A proline, set in a loop between a helix and a strand, is the landmark of the site we examine on a probable nicotinate-nucleotide adenylyltransferase from Bacillales. The binder is a nanobody. All structures and outcomes here come from computed predictions of the interface, not from measurements.

Target sequence: MKRVGLMGGTFDPIHIGHLLAAETAREQCGLDEVWFIPSRTPPLKSGAPSASGEDRLEMVRLAIAGQPAFKALDLELRRPGISYSIDTVHELSARCPGCSFAYIIGGDRVNDLPRWHRIDELAASVAFIGVARPGHPVDIGSLPESLRGRVRIIPMPQLDISSSAIRALRREGRSVRYLVPDGVHDFIVRKGLYGS

Starting nanobody: QVQLQESGGGLVQAGGSLRLSCAAAGRTSSILNMGWFRQAPGKEREFVGTMFLRSGTTYYADSVKGRFIISRDNAKNTVYLQMNSLKPEDTAVYYCAAKVNSGVFFENELYWGQGTQVTVSS

Modelled complex:
């Protein structure tokens, strides 16, 4: 079975923190590949993305171009309406029967898992890898029994990078170089994203 | 510890219909989805369609959408592939497949049937 990590997110924009989380999970959990899946409108987030789905997907492609184990998928962007993780997993599982999947999520989102749509069915099909910052413990003991054996927490180096902070810097006319890969930086500048 | 037995293959003229069956035995309660793959001579095995047994949700390859229908017995141990409007390019060995939750973190198991030949004459 091929071991595949699923890295969901708005990626508005993708940044070094996303890449480090994905690479850490790949290495620590022995993943063969990580698939980045930009969302149209994630069900647990508010507000519309600032950049278009097409631009966010292109920035993901630019960011991962140097890592052959990383792939970008547009399947959630092609769907109308809200994309739920169970729908994505069902589609991917149908098309890749030789794949085992794990969602890569921030450790701070692990306790949100019980609120995920059809979480009991999802947890029967996939594992979850929580990527935790040092000093921010995750209490998996508080999770429902159906989830406890399906969640592993791994540490990552501490980075304080967020897409919202990057967008704020752009609005202020400040540099975002080295918060995102060079290709993403050049794309943001060329397209005039997040500025005003 | 899951065994799959296909049946229902055969020869049919283009435009015709055929129904395949796949009976599962063993630890069937751990099956996540059951579905069908096919392999034409000299080609890679390709996805046809699958059913997720908890929800009944189905997915199909684009080449068979609208023509092939997966259903199941109420006993939940048998799935069917109804193949309608058959074309010569549907000629292949059809394999049943079951994906099973192993109970080990990040591990699933994949079981295959022995296959059944479907031949569509023009």
């Amino acid at each position: 079975m091929k071991r595949v990590g699923l890295m969901g997110g708005t990626f508005d924009p993708i940044h070094i923190g996303h890449l480090l989380a994905a690479e850490t999970a790949r290495e620590q959990c022995g993943l063969d590949e990580v698939w980045f899946i930009p969302s149209r409108t994630p069900p647990l987030k508010s507000g519309a993305p600032s950049a278009s789905g097409e631009d966010r997907l292109e920035m993901v492609r630019l960011a991962i171009a140097g890592q052959p184990a990383f792939k970008a998928l547009d399947l959630e962007l092609r769907r109308p309406g809200i994309s739920y993780s169970i729908d994505t997993v069902h589609e991917l599982s149908a098309r890749c029967p030789g794949c085992s999947f794990a969602y890569i999520i921030g450790g701070d989102r692990v306790n949100d898992l019980p609120r995920w749509h059809r979480i009991d069915e999802l947890a029967a099909s996939v594992a979850f890898i929580g990527v935790a910052r040092p000093g921010h413990p995750v209490d998996i003991g508080s999770l429902p029994e159906s989830l406890r054996g399906r969640v592993r927490i791994i540490p990552m180096p501490q980075l304080d990078i967020s897409s919202s902070a990057i967008r704020a810097l752009r609005r202020e006319g400040r540099s975002v170089r080295y918060l995102v890969p060079d290709g993403v930086h050049d794309f943001i500048v060329r397209k005039g994203l997040y500025g005003s | 510890q899951v065994q799959l037995q296909e049946s229902g293959g055969g020869l049919v003229q283009a435009g015709g219909s055929l129904r395949l069956s796949c009976a599962a035995a063993g630890r069937t309660s751990s099956i996540l989805n059951m579905g069908w793959f096919r392999q034409a001579p000299g080609k890679e095995r390709e996805f046809v369609g699958t059913m997720f047994l908890r929800s009944g949700t189905t997915y199909y390859a684009d080449s068979v959408k609208g023509r092939f229908i997966i259903s199941r017995d109420n006993a939940k141990n048998t799935v069917y592939l109804q193949m309608n409007s058959l074309k010569p390019e549907d000629t292949a060995v059809y394999y049943c497949a079951a994906k099973v939750n192993s109970g080990v973190f990040f591990e699933n198991e994949l079981y295959w049937g022995q296959g059944t030949q479907v031949t569509v004459s023009s």

Numbering runs sequentially along each chain rather than by an antibody scheme. The landmark, target Pro97, meets the nanobody's framework and its third binding loop, CDR3. Each step mutates the best nanobody so far, which we call the template.

## Step 1: Phe105Ile

Phe105, in CDR3, rests against target Ala127, Arg150, Val151 and Arg152. If we introduce Phe105Ile, we see far looser predicted binding. No reliable pose emerges, perhaps because isoleucine cannot span these residues as a flat ring does.

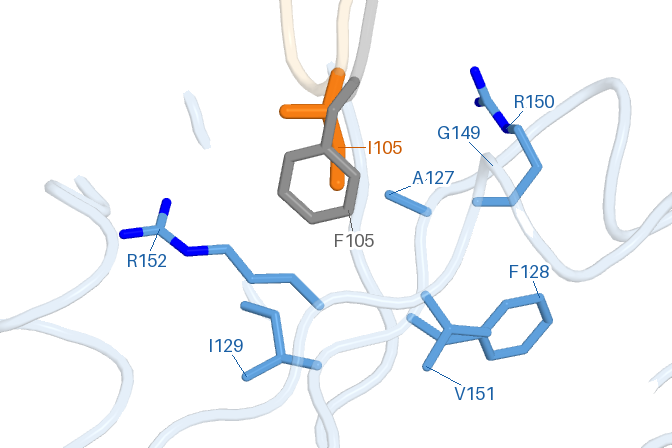
Phe105Ile, with the old side chain gray, the new one orange, and target residues including Ala127 and Arg150 blue. Throughout, dashed lines are the polar contacts of just the one model drawn; the text follows the consensus of the predictions, so the two can differ.

## Step 2: Phe52Thr

Phe52, in CDR2, lies against His90 and Ser93 of a target helix. The computed consequence of Phe52Thr is greatly weakened binding. The nanobody cannot be placed with confidence, and threonine is probably too small to cover this surface.

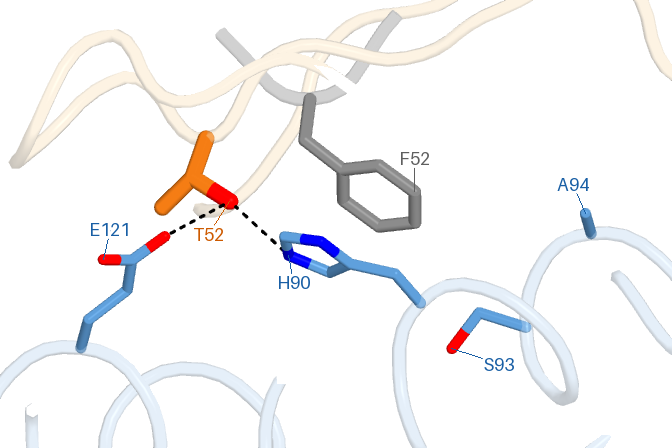
Phe52Thr beside target His90, Ser93, Ala94 and Glu121.

## Step 3: Val104Phe

Val104, in CDR3, only grazes target Arg150. Predicted affinity for the Val104Phe variant goes down sharply. There is no dependable pose, and the faint original contact does not explain the loss.

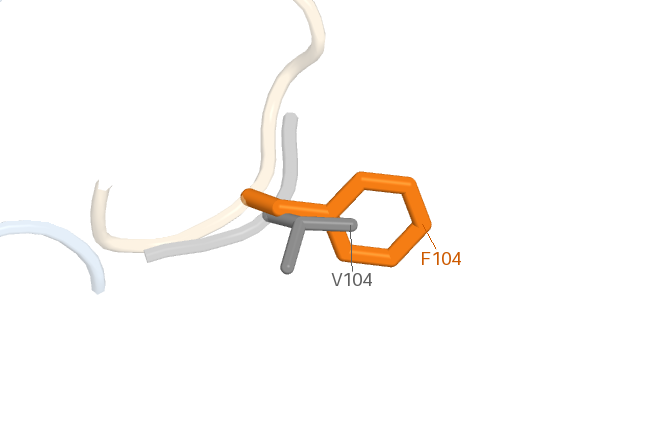
Val104Phe, with no target residue near enough to draw.

## Step 4: Tyr59Arg and Phe106Arg

Tyr59, in CDR2, touches target His90 and Glu91, while Phe106, in CDR3, nestles among target Arg3, Leu31, Ser100, Phe101 and Ala102. What this pair does to modelled binding is weaken it severely. No convincing complex forms. A positive charge in a largely nonpolar patch beside target Arg3 looks costly, though either mutation could be responsible.

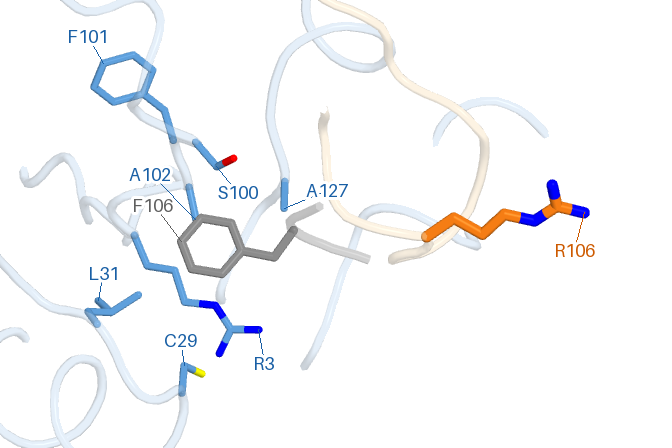
Phe106Arg, laid onto the template's pose, near target Arg3, Leu31 and Phe101.

## Step 5: Asn108Phe

Asn108, in CDR3, brushes target Met1, Ser100 and Ser125. If we introduce Asn108Phe, we see tighter predicted binding, and the variant becomes the template.

The ring settles against target Ser100, Ser125 and Val126. It seems to fill space that asparagine leaves open, outweighing the loss of the salt bridge between nanobody Glu107 and target Arg3.

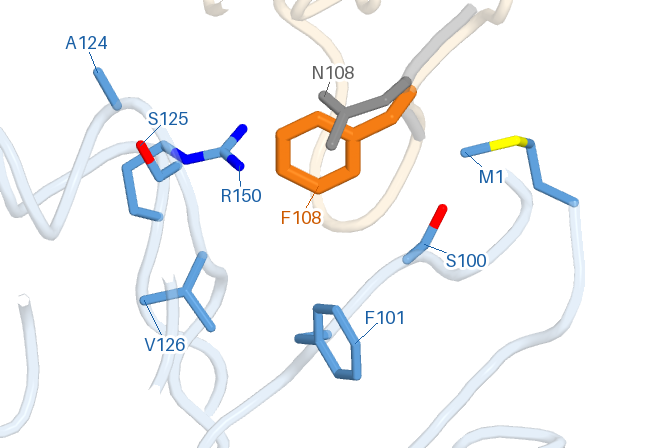
Asn108Phe near target Ser100, Ser125 and Val126.

## Step 6: Phe105Trp

Phe105 covers target Ala127 and the stretch from Arg150 to Arg152. The predicted consequence of Phe105Trp is strengthened binding, so we carry it forward.

Tryptophan reaches target Cys29 and Ile129 and hydrogen-bonds to the backbone of target Arg150. The gain plausibly comes from its broader face and its ring NH, a donor that phenylalanine lacks.

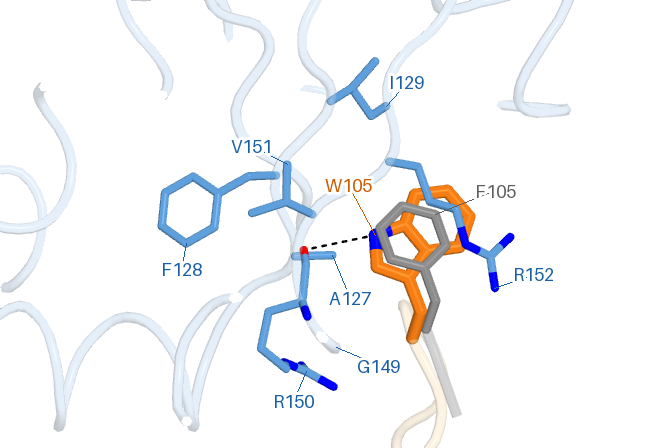
Phe105Trp with target Ala127, Ile129, Arg150 and Arg152.

## Step 7: Leu32Tyr

Leu32, in CDR1, leans on target Ala124. Predicted affinity for the Leu32Tyr variant stays about the same, and the template keeps leucine.

Tyrosine also touches target Ser125, while nanobody Lys99 and Trp105 gain hydrogen bonds to the target backbone. Extra contacts evidently need not bring a net gain.

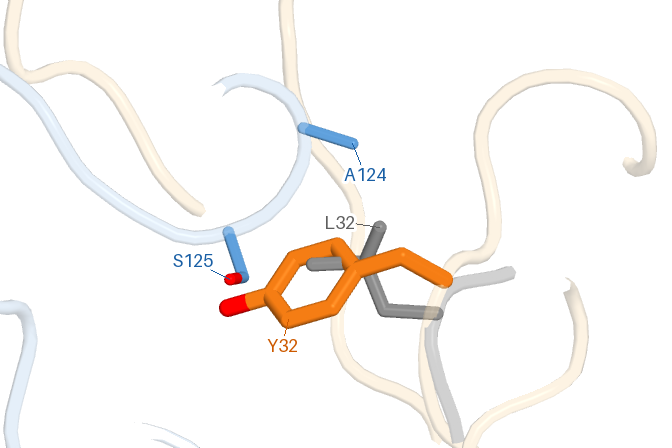
Leu32Tyr beside target Ala124 and Ser125.

## Step 8: Leu32Phe and Phe106Tyr

Leu32 meets target Ala124, and Phe106 occupies the patch around target Leu31, Phe101 and Ala127. What these mutations do to computed binding is weaken it greatly.

No trustworthy pose results. Since position 32 tolerates a ring in step 7, suspicion falls on burying the hydroxyl of Tyr106, but the pair cannot settle this.

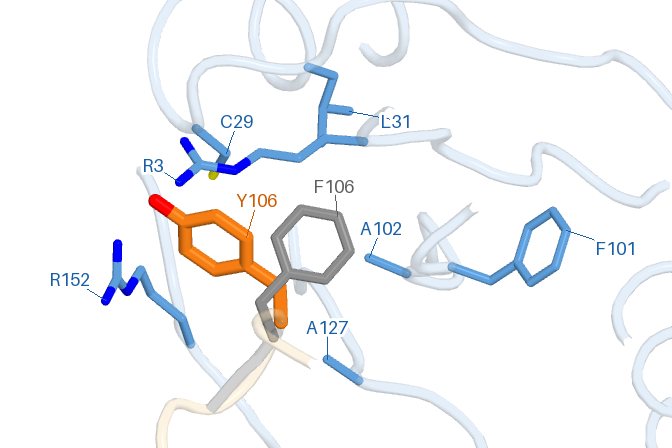
Phe106Tyr among target Arg3, Leu31, Phe101 and Ala127.

## Step 9: Asn33His

Asn33, in CDR1, has no lasting contact with the target. If we introduce Asn33His, modelled binding tightens, and we have a new template.

Histidine rests on target Ser93 and hydrogen-bonds to it, as nanobody Lys99 now does too. In the framework, Phe47 touches target Arg95 and the Tyr60 backbone hydrogen-bonds to that arginine. The polar ring may help seat the nanobody along this helix.

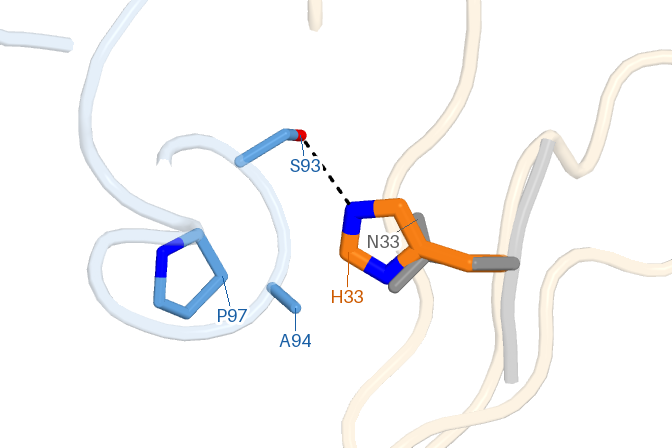
Asn33His near target Ser93, Ala94 and Pro97.

## Step 10: Phe52Ile

In this template, Phe52 lies on target His90. The expected consequence of Phe52Ile is much weaker binding.

Isoleucine touches target His90 and Glu121, and the nanobody's Glu107 salt bridge returns. However, nanobody His33 loses its hydrogen bond to target Ser93, and contacts with target Glu91 and Arg95 slip. A branched side chain may disturb the fit along the helix.

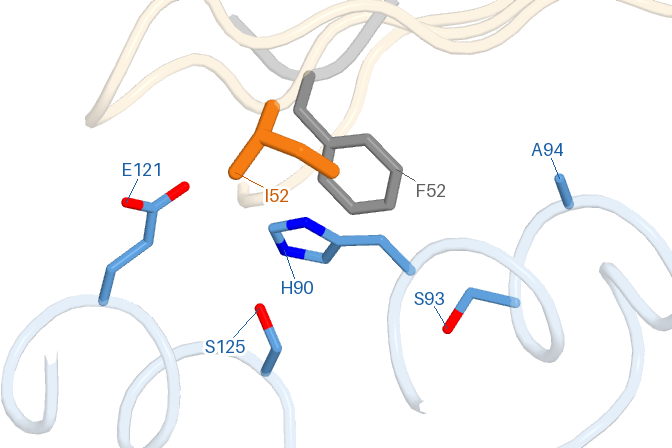
Phe52Ile beside target His90, Ser93 and Glu121.

## Step 11: Phe52Leu

We again start from Phe52 against target His90. Predicted affinity for the Phe52Leu variant falls steeply.

Leucine keeps that contact, but despite gains elsewhere, nanobody Tyr59 leaves target Ala94 and nanobody Lys99 leaves target Pro97. Taken with threonine and isoleucine, this suggests that the ring's size and flatness matter beyond simple hydrophobicity.

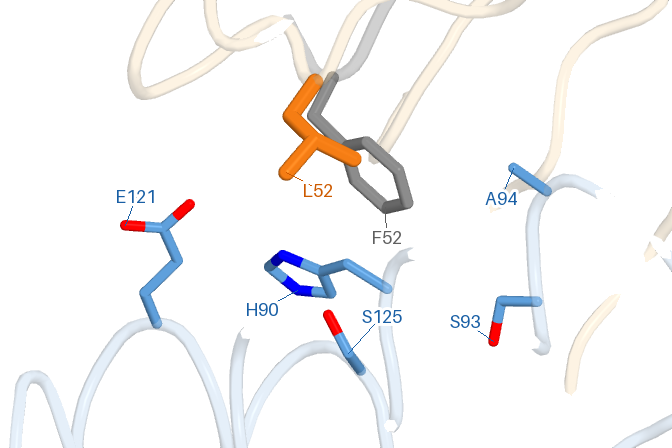
Phe52Leu beside target His90, Ser93 and Ala94.

## Step 12: Trp105Ser and Phe106Asp

Trp105 spans target Cys29, Ala127, Ile129 and Arg150 to Arg152, with Phe106 alongside on target Leu31 and Phe101. What the double mutation does to predicted binding is weaken it drastically.

The complex has no credible pose. Exchanging both rings for small polar groups probably strips away too much nonpolar contact, although we cannot apportion the loss.

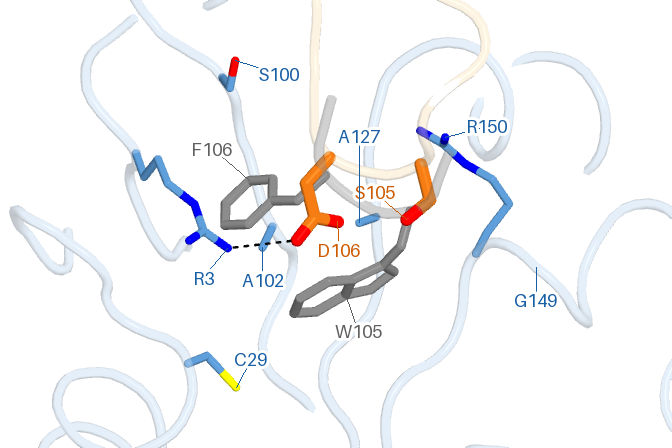
Trp105Ser and Phe106Asp near target Arg3, Cys29, Ala127 and Arg150.

## Step 13: Trp105Gln

Besides its packing, Trp105 hydrogen-bonds to the backbone of target Phe128 and Arg150. If we introduce Trp105Gln, we see far looser computed binding.

Glutamine merely skims target Gly149 to Arg152, and nanobody Phe106 gains target Ile129 but loses Leu31 and Ser100. A hydrogen-bond donor without a ring appears insufficient here.

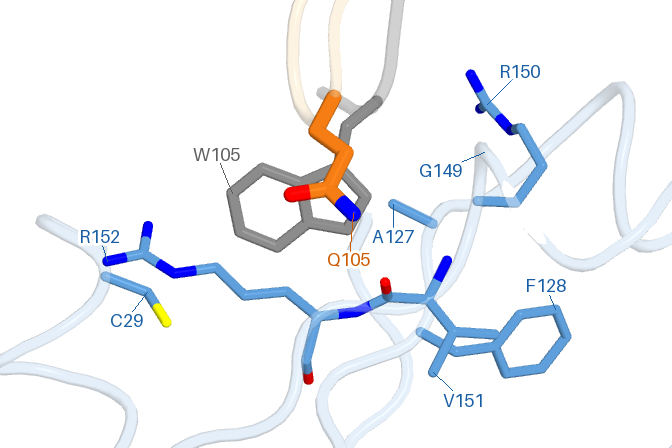
Trp105Gln with target Cys29, Ala127 and Gly149 to Arg152.

## Step 14: Phe108Gly

Phe108 sits on target Ser100 and Ser125. The modelled consequence of Phe108Gly is weakened binding, so phenylalanine stays.

Glycine scarcely reaches target Met1 and Ser100, nanobody Lys99 rearranges its contacts, and nanobody Asn101 loses its hydrogen bond to target Ala124. As in step 5, filling this space seems to help.

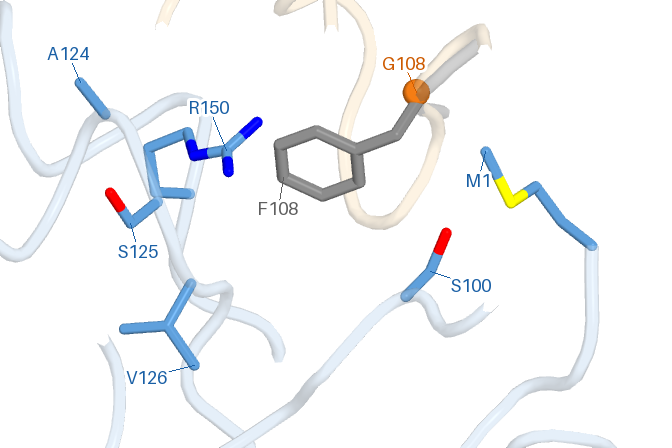
Phe108Gly near target Met1, Ser100 and Ser125.

## Step 15: Leu32Ile and Phe106Leu

Leu32 touches target Ala124, and Phe106 contacts target Arg3, Leu31, Ser100 to Ala102, and Ala127. Predicted affinity for the double variant goes up, and both mutations enter the template.

Ile32 shifts to target Ser125, Leu106 keeps its patch except for target Leu31, and nanobody His33 adds a hydrogen bond to the target Ser93 backbone. Nanobody Asn101 and Val104 lose hydrogen bonds to target Arg150. The new nonpolar shapes may fit more comfortably, but neither mutation can be credited alone.

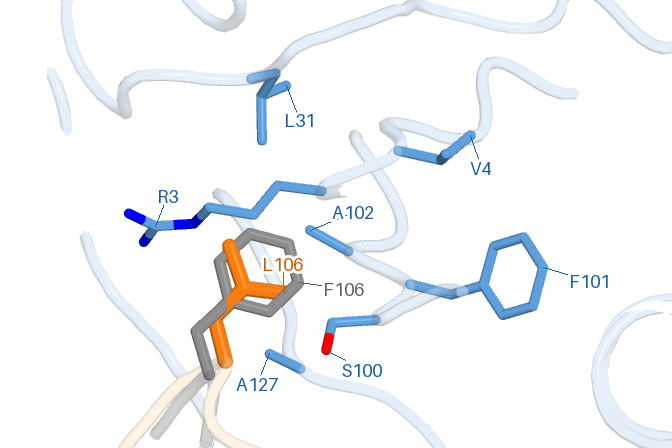
Phe106Leu among target Arg3, Leu31, Phe101 and Ala102.

## Step 16: Trp105Phe

Trp105 still stretches from target Cys29 to Arg152 and bonds to the target backbone. What Trp105Phe does to predicted binding is weaken it, so tryptophan stays.

Phenylalanine retains most of the packing but loses target Cys29 and the hydrogen bonds, which supports our reading of step 6.

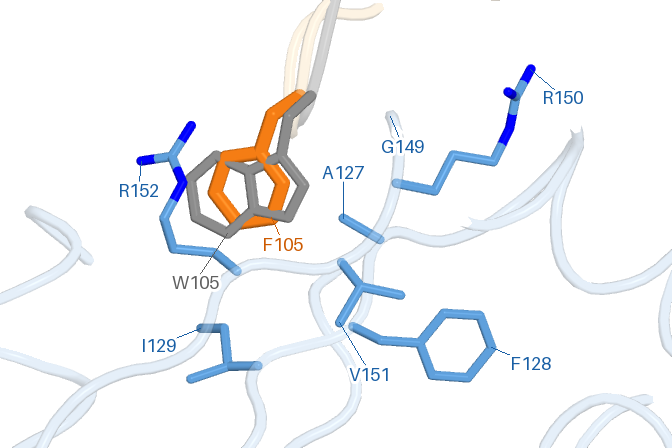
Trp105Phe with target Ala127, Phe128, Ile129 and Arg150.

## What the target wants

The best design carries Leu32Ile, Asn33His, Phe105Trp, Phe106Leu and Asn108Phe. It is predicted to bind far better than the starting nanobody, with a confidently modelled interface.

Final nanobody: QVQLQESGGGLVQAGGSLRLSCAAAGRTSSIIHMGWFRQAPGKEREFVGTMFLRSGTTYYADSVKGRFIISRDNAKNTVYLQMNSLKPEDTAVYYCAAKVNSGVWLEFELYWGQGTQVTVSS

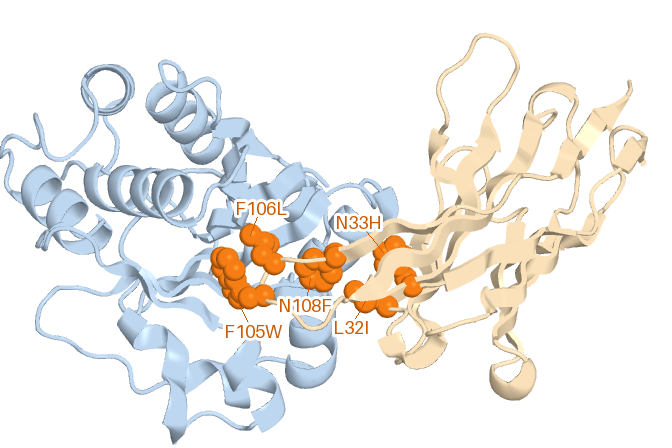
The final complex, with the target pale blue, the nanobody pale orange, and side chains that differ from the start as orange spheres.

In CDR3, the predictions favor a broad aromatic at 105, preferably tryptophan, which both covers the target's strands and bonds to their backbone. They favor a nonpolar residue at 106, with leucine doing best when paired with Ile32, and a space-filling phenylalanine at 108. Along the target helix from His90 to Arg95, they favor a phenylalanine ring at nanobody position 52 and a hydrogen-bonding histidine at 33.

The predictions disfavor removing the rings at 52, 105 or 108, or placing phenylalanine at 104. Charged or hydroxyl-bearing side chains at 106 also look unfavorable, although that evidence comes only from paired mutations.